Engineer: The target is a UPF0033 domain-containing protein from Alphaproteobacteria, possibly just one domain of it, and the binder is an 80-residue helical miniprotein.

Target: MSADRNEHGKAEAVNEIDTRGMICPLPVLRARRALTALRPGNLLQVSCTDPAAASDFPAFCQTAGHILLESKQQDAGADWDWSHATELVFLIRRGELN

Starting binder: QSIEEEIEELAEEIVRDPGATEEAVARFFRKRGFSDSSVDELLRAIRQFFETEDAGDPDALEDLAFIISFIYRRAKARKQ

Folding the sequences together gives this model.
Amino acid sequence: MSADRNEHGKAEAVNEIDTRGMICPLPVLRARRALTALRPGNLLQVSCTDPAAASDFPAFCQTAGHILLESKQQDAGADWDWSHATELVFLIRRGELN
Amino acid sequence: QSIEEEIEELAEEIVRDPGATEEAVARFFRKRGFSDSSVDELLRAIRQFFETEDAGDPDALEDLAFIISFIYRRAKARKQ
Repeated sequence: MSADRNEHGKAEAVNEIDTRGMICPLPVLRARRALTALRPGNLLQVSCTDPAAASDFPAFCQTAGHILLESKQQDAGADWDWSHATELVFLIRRGELN
Repeated sequence: QSIEEEIEELAEEIVRDPGATEEAVARFFRKRGFSDSSVDELLRAIRQFFETEDAGDPDALEDLAFIISFIYRRAKARKQ
């Protein structure tokens, strides 16, 4: 394993938005805005706390033509209110706009 | 008249007269046989939208139409 790149240097930066505390579909709205401002192939990571995001983001990506690369569940970050149990994180590659 | 045109008209009505939002949303969804829970869901989303976004923003109408469309499609899928 001597290669230190997966792509020819394109889209290595991961853009991030924080939508914790928002009720769907506002996380999807924020993601839509962020993705529109990116170039095709760029990456967006979205942090959410609304359980509906688990079904909403696959549906959004399918409709909008983006690629949902990862979805995971984790403990909310240290800067989040400890009474909130779960964070959902999505990694999306911007596709061509429909 | 397509559902998309009707959603855009609802978004315009809400932007034009935010004080009538609850009535407009309820009328739109109940006319189409959706439950009170779907109406409440959309009202919460719209309230949060106006609390976090600028209603005077040129994109506000498009964003609101997207929110309405998203909730509408989700509600329709649940009735299957």

What is the site like?

Analyst: A target loop from Gly21 to Pro25 leads into a helix bearing Leu26, Val28 and Leu29, then Arg30, Arg32 and Arg33, with Asp56 nearby. The binder faces this greasy, charge-rimmed patch with helices 3 and 4. All structures and binding outcomes here are computed, with nothing measured in a lab.

Engineer: The first design changes the binder's Glu53 to Lys and Ile67 to Arg. Glu53 forms salt bridges with the target's Arg30 and Arg33, and Ile67 packs against Pro25 and Leu29. Is that an upgrade?

Analyst: No, a large predicted downgrade, with no reliable pose. Positive charge probably suits neither the arginines nor the greasy patch, though the two effects can't be separated.

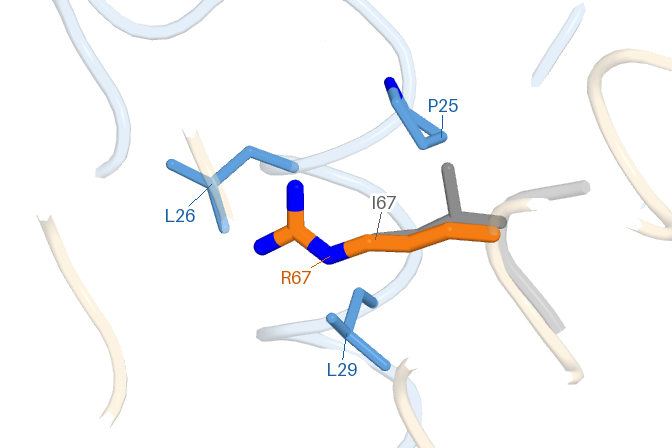
Ile67 to Arg near Pro25, Leu26 and Leu29, with the old side chain gray, the new one orange and target residues blue. Each close-up shows one of several predicted models, with close polar atoms joined by dashes; the text follows the consensus of the predictions, so the two can differ.

Engineer: Back on the starting design, take Ala45 to Leu, Glu53 to Asp and Ile71 to Gln. Ala45 grazes the target's Cys24 and Pro25, Glu53 has its salt bridges, and Ile71 rests on Pro25. Does it bind better?

Analyst: No, it is predicted to bind far worse, and its placement is uncertain. Leucine may crowd the target loop, while glutamine makes a nonpolar contact polar.

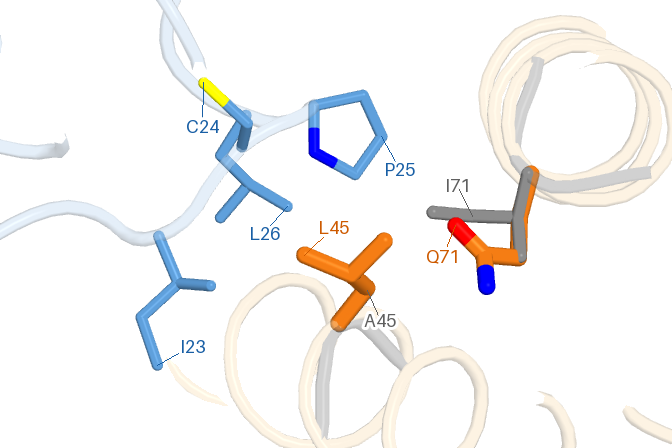
Ala45 to Leu and Ile71 to Gln, overlaid on the earlier pose beside Ile23, Cys24, Pro25 and Leu26.

Engineer: What about Glu23 to Ala in binder helix 2 and Phe34 to Ile in a loop? Neither has a steady target contact. Is this variant the better binder?

Analyst: No, predicted comparable. The replacements stay off the interface too, and the starting design stands.

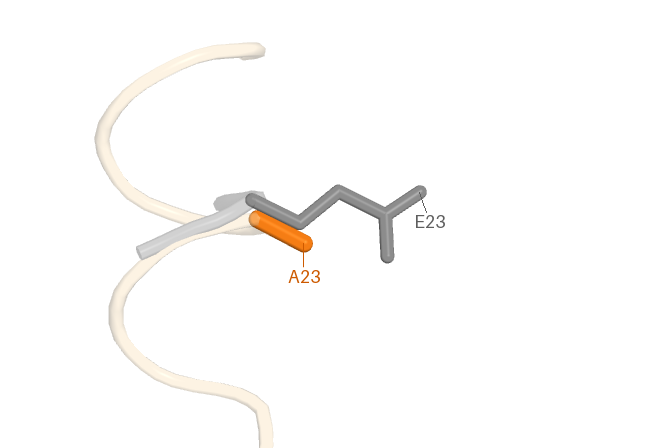
Glu23 to Ala, with no target residue close enough to draw.

Engineer: Next are Glu53 to Gln and Arg74 to Lys. Glu53 pairs with Arg30 and Arg33, and Arg74 with the target's Asp56. How does engagement change?

Analyst: It strengthens in the prediction, making this the best design so far. Gln53 hydrogen-bonds to Arg33, so a charge seems unnecessary there. Lys74 keeps the Asp56 salt bridge and also packs on Cys24, perhaps because it is slimmer. Either mutation could be responsible.

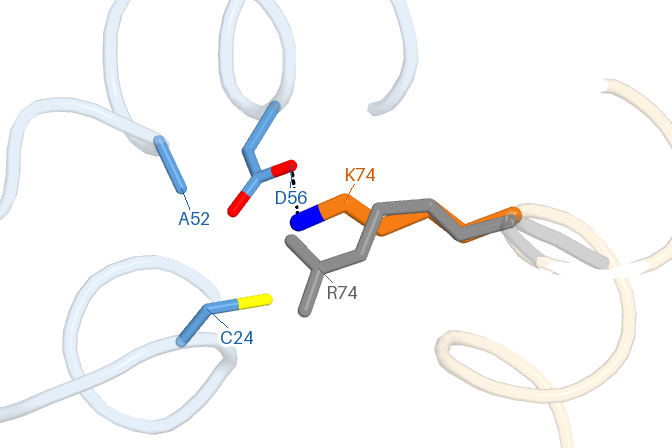
Arg74 to Lys beside Cys24, Ala52 and Asp56.

Engineer: Building on that, consider Arg44 to Gln and Asp57 to Thr. Arg44 brushes the target's Ile23, and Asp57 now has a salt bridge to Arg33. An upgrade?

Analyst: No, more of a predicted sidegrade, so neither is kept. Gln44 settles against Ile23, while Thr57 only skims Arg33. These edge contacts may matter little, or the changes may cancel.

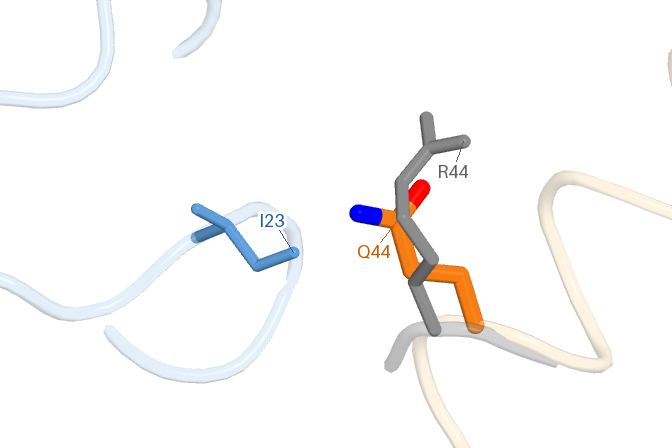
Arg44 to Gln next to Ile23.

Engineer: Now Phe49 to Tyr and Phe50 to Leu, in helix 3. Phe49 lies against the target's Leu29, and Phe50 has no lasting target contact. Does binding improve?

Analyst: Yes, it is predicted to, and both carry forward. Tyr49 covers Leu26 as well as Leu29, while Leu50 stays off the target. The binder's Ile67 also reaches Leu26 and its Asp59 engages Arg33, though Phe66 and Phe70 lose the target's Phe60. Fuller burial of Leu26 is a plausible reason, whichever mutation brings it about.

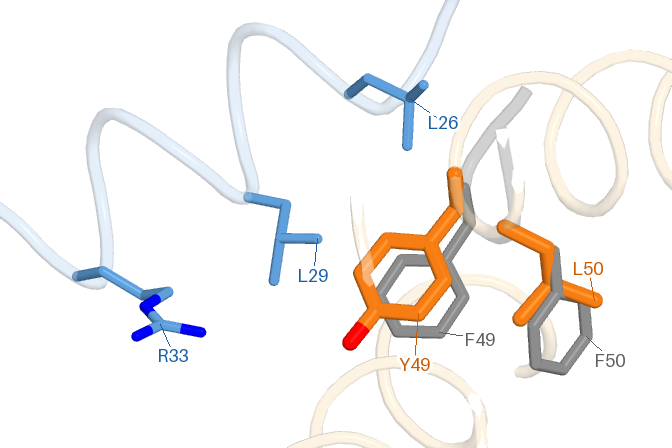
Phe49 to Tyr and Phe50 to Leu, with Leu26, Leu29 and Arg33.

Engineer: Take Ala45 to Lys with Glu62 to Tyr. Ala45 lightly touches the target from Ile23 to Leu26, and Glu62 pairs with Arg32. Is this the better binder?

Analyst: No, predicted far worse, with no dependable pose. Tyrosine cannot keep the salt bridge, and lysine may not fit where alanine does.

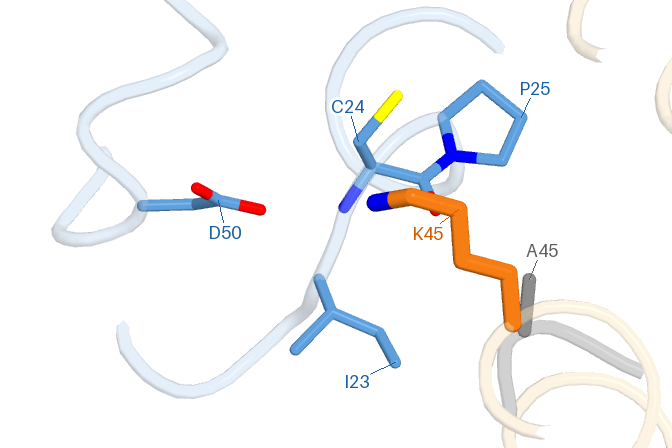
Ala45 to Lys, overlaid on the earlier pose near Ile23, Cys24, Pro25 and Asp50.

Engineer: Then Gln48 to His and Ile67 to Leu. Gln48 hydrogen-bonds to the target backbone at Gly21 and Ile23 and packs on Met22 and Leu26. Ile67 covers Pro25, Leu26 and Leu29. What happens to engagement?

Analyst: It weakens greatly in the prediction. His48 retains only Leu26 and Leu67 only Leu29, and the binder's Tyr49 slips off Leu26. Histidine apparently cannot reproduce the amide's hydrogen bonds, and leucine's different branching may fit less well.

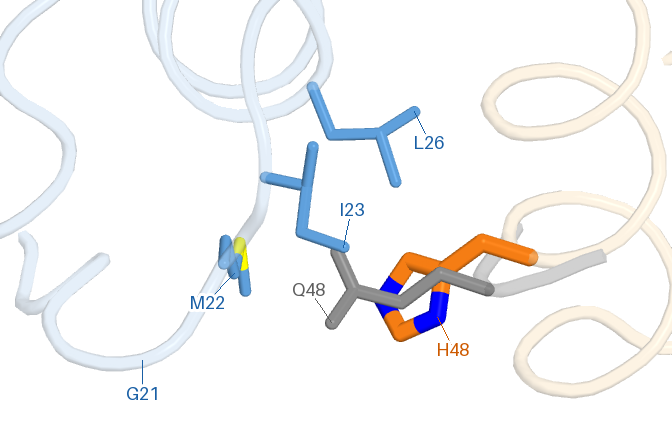
Gln48 to His among Gly21, Met22, Ile23 and Leu26.

Engineer: How about Ala45 to Tyr, Gln48 to Lys and Asp59 to Ser? Ala45 grazes the target loop, Gln48 holds its backbone, and Asp59 packs and pairs with Arg33. Is that an upgrade?

Analyst: No, a large predicted downgrade, and the pose shifts. Tyr45 packs on Cys24 and Pro25 and hydrogen-bonds to Asp56, Lys48 lies on Ile23 and Pro25, and Ser59 hydrogen-bonds to Arg33. But the backbone bonds vanish, and Tyr49 and Ile67 leave Leu26. The new contacts seem a poor trade.

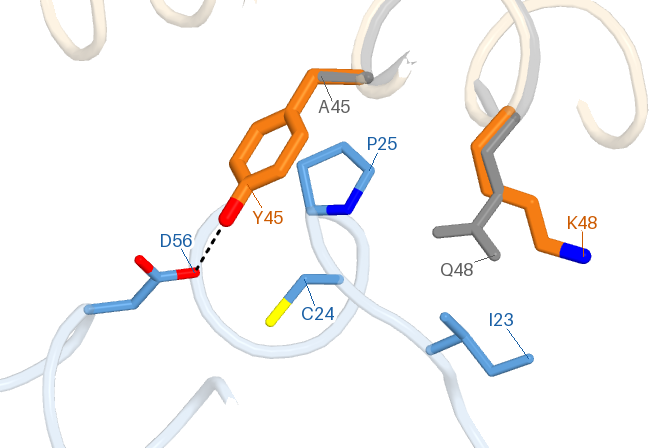
Gln48 to Lys and Ala45 to Tyr near Ile23, Cys24, Pro25 and Asp56, with the old binder overlaid on the new pose.

Engineer: Next come Thr21 to Met, Ser35 to Pro and Thr52 to Leu. None of these binder residues touches the target consistently. Does it bind better?

Analyst: Yes, better by prediction, and all three join the best design so far. Leu52, on helix 3, now packs against the target's Met22, while the other two remain off the interface. Extending the hydrophobic contact is the likeliest explanation, though no variant isolates it.

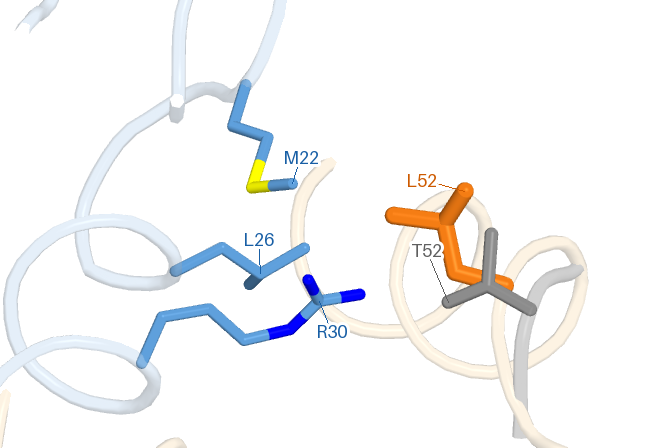
Thr52 to Leu with Met22, Leu26 and Arg30.

Engineer: In helix 4, take Glu62 to Trp, Ile67 to Phe and Phe70 to Leu. Glu62 pairs with Arg32, Ile67 sits on Pro25, Leu26 and Leu29, and Phe70 spans Cys24, Pro25, Val28 and Asp56. Is this variant the better binder?

Analyst: No, predicted far worse, and no pose is trustworthy. Besides losing a salt bridge, it probably overfills one spot and underfills another, so being hydrophobic may not be enough.

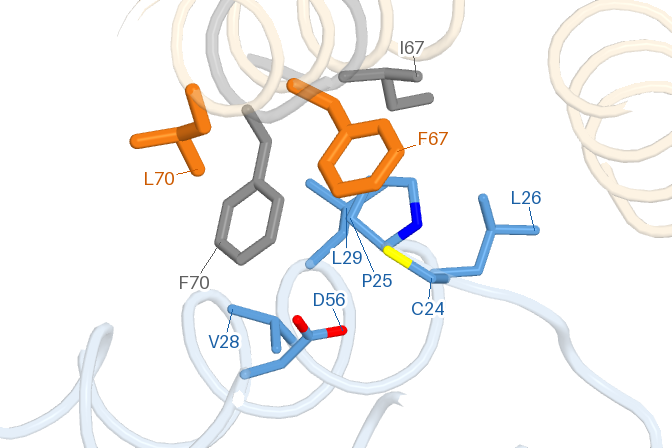
Phe70 to Leu and Ile67 to Phe, overlaid on the earlier pose with Cys24, Pro25, Leu26, Val28, Leu29 and Asp56.

Engineer: Val15 to Ala and Glu22 to Arg fall in binder helices 1 and 2, without steady target contacts. How do they change engagement?

Analyst: They leave predicted engagement about the same and aren't kept. Neither new side chain engages the target, which may be why even a charge reversal is tolerated.

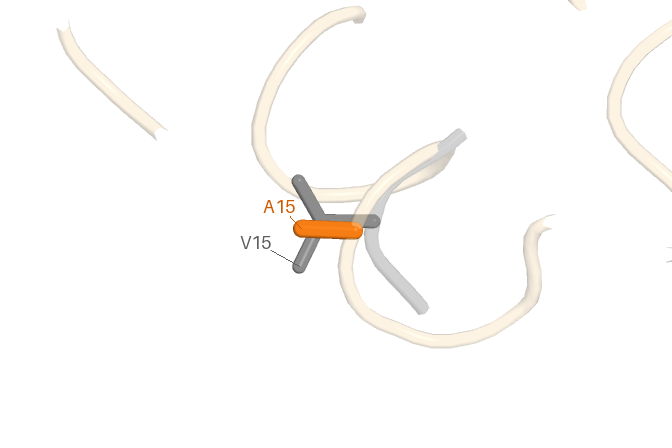
Val15 to Ala, with no target residue within drawing range.

Engineer: And Glu6 to Gln with Phe29 to Met, in the same helices and also off the interface? An upgrade?

Analyst: No, a predicted sidegrade. Neither gains a target contact, and the best design so far stays.

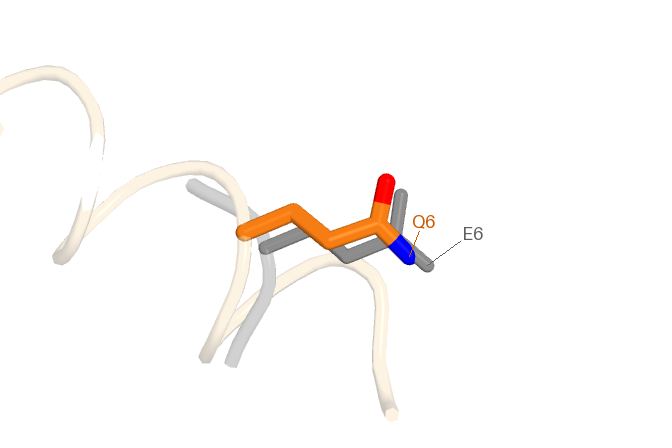
Glu6 to Gln, with no target residue near enough to show.

Engineer: Consider Gln48 to Val and Phe66 to Ile. Gln48 has its backbone hydrogen bonds, and Phe66 packs on the target's Val28, Leu29 and Arg32. Does binding improve?

Analyst: No, it is predicted to be far worse. Val48 touches Ile23 and Leu26 but has no side-chain group for hydrogen bonding, and Ile66 misses Val28. Leu52, Ile67 and Ile71 also lose Met22, Leu26 and Pro25, respectively. The smaller side chains seem to loosen the whole fit.

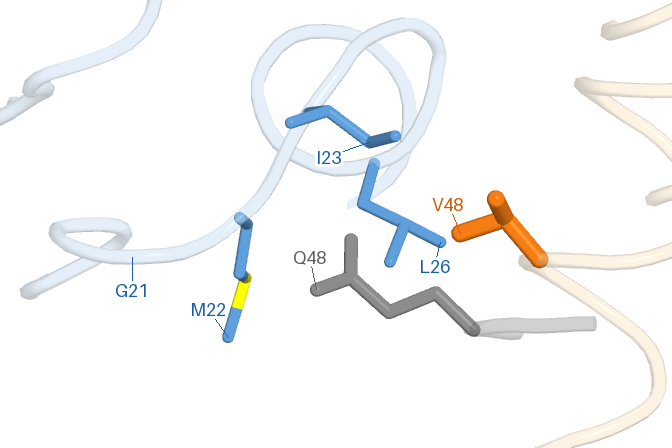
Gln48 to Val beside Gly21, Met22, Ile23 and Leu26.

Engineer: What of Arg44 to Gln, Leu52 to Met and Asp63 to Glu? Arg44 brushes Ile23, Leu52 rests on the target's Met22, and Asp63 packs on Leu29 and pairs with Arg33. Is this the better binder?

Analyst: No, predicted comparable, so they aren't adopted. Each replacement keeps the same contacts, suggesting that 52 accepts another flexible greasy residue and 63 either acid.

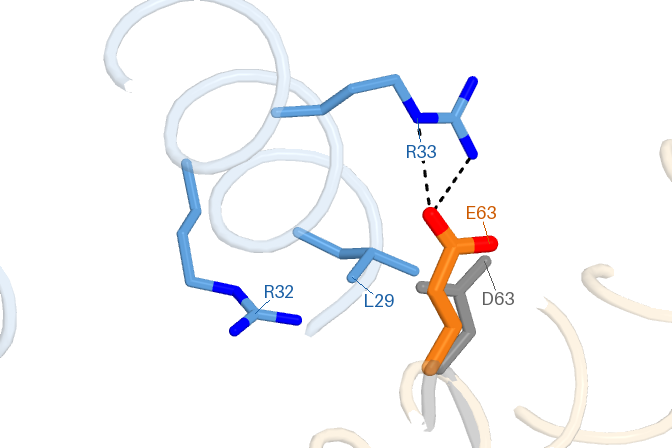
Asp63 to Glu with Leu29, Arg32 and Arg33.

Engineer: Now Phe34 to Leu and Asp59 to Thr. Phe34 is off the interface, and Asp59 packs and pairs with Arg33. How does engagement change?

Analyst: It is essentially unchanged in the prediction. Leu34 makes no steady contact, and Thr59 hardly reaches Arg33. That salt bridge looks dispensable, perhaps because Asp63 also serves Arg33.

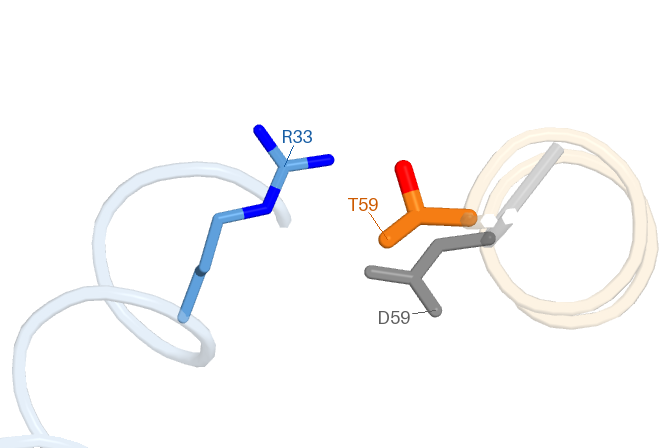
Asp59 to Thr next to Arg33.

Engineer: Which design is best overall?

Analyst: The one carrying Thr21 to Met, Ser35 to Pro, Phe49 to Tyr, Phe50 to Leu, Thr52 to Leu, Glu53 to Gln and Arg74 to Lys. It is predicted to bind far better than the start, with a confidently modelled interface.

Final binder: QSIEEEIEELAEEIVRDPGAMEEAVARFFRKRGFPDSSVDELLRAIRQYLELQDAGDPDALEDLAFIISFIYRKAKARKQ

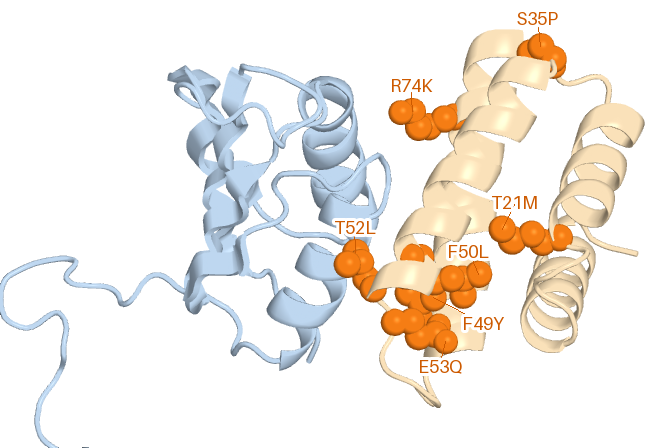
The final complex, target pale blue and binder pale orange, with side chains that differ from the start as orange spheres.

Engineer: So what does this target want from a binder?

Analyst: The predictions favor a closely fitted hydrophobic face, with the binder's Tyr49, Phe66, Ile67, Phe70 and Ile71 over the target's Cys24 to Leu29, and Leu or Met at 52 against Met22. They favor Gln48 for hydrogen bonds to the loop backbone, a small residue at 45, acids at 62 and 63 for Arg32 and Arg33, and a base at 74 for Asp56. Position 53 can be neutral, and the acids at 57 and 59 each look optional.

Since the mutations come in groups, individual blame is uncertain. Still, the predictions argue against enlarging Ala45, replacing Gln48, putting an aromatic at 62, or changing the shape or polarity of the hydrophobic residues at 66, 67, 70 and 71.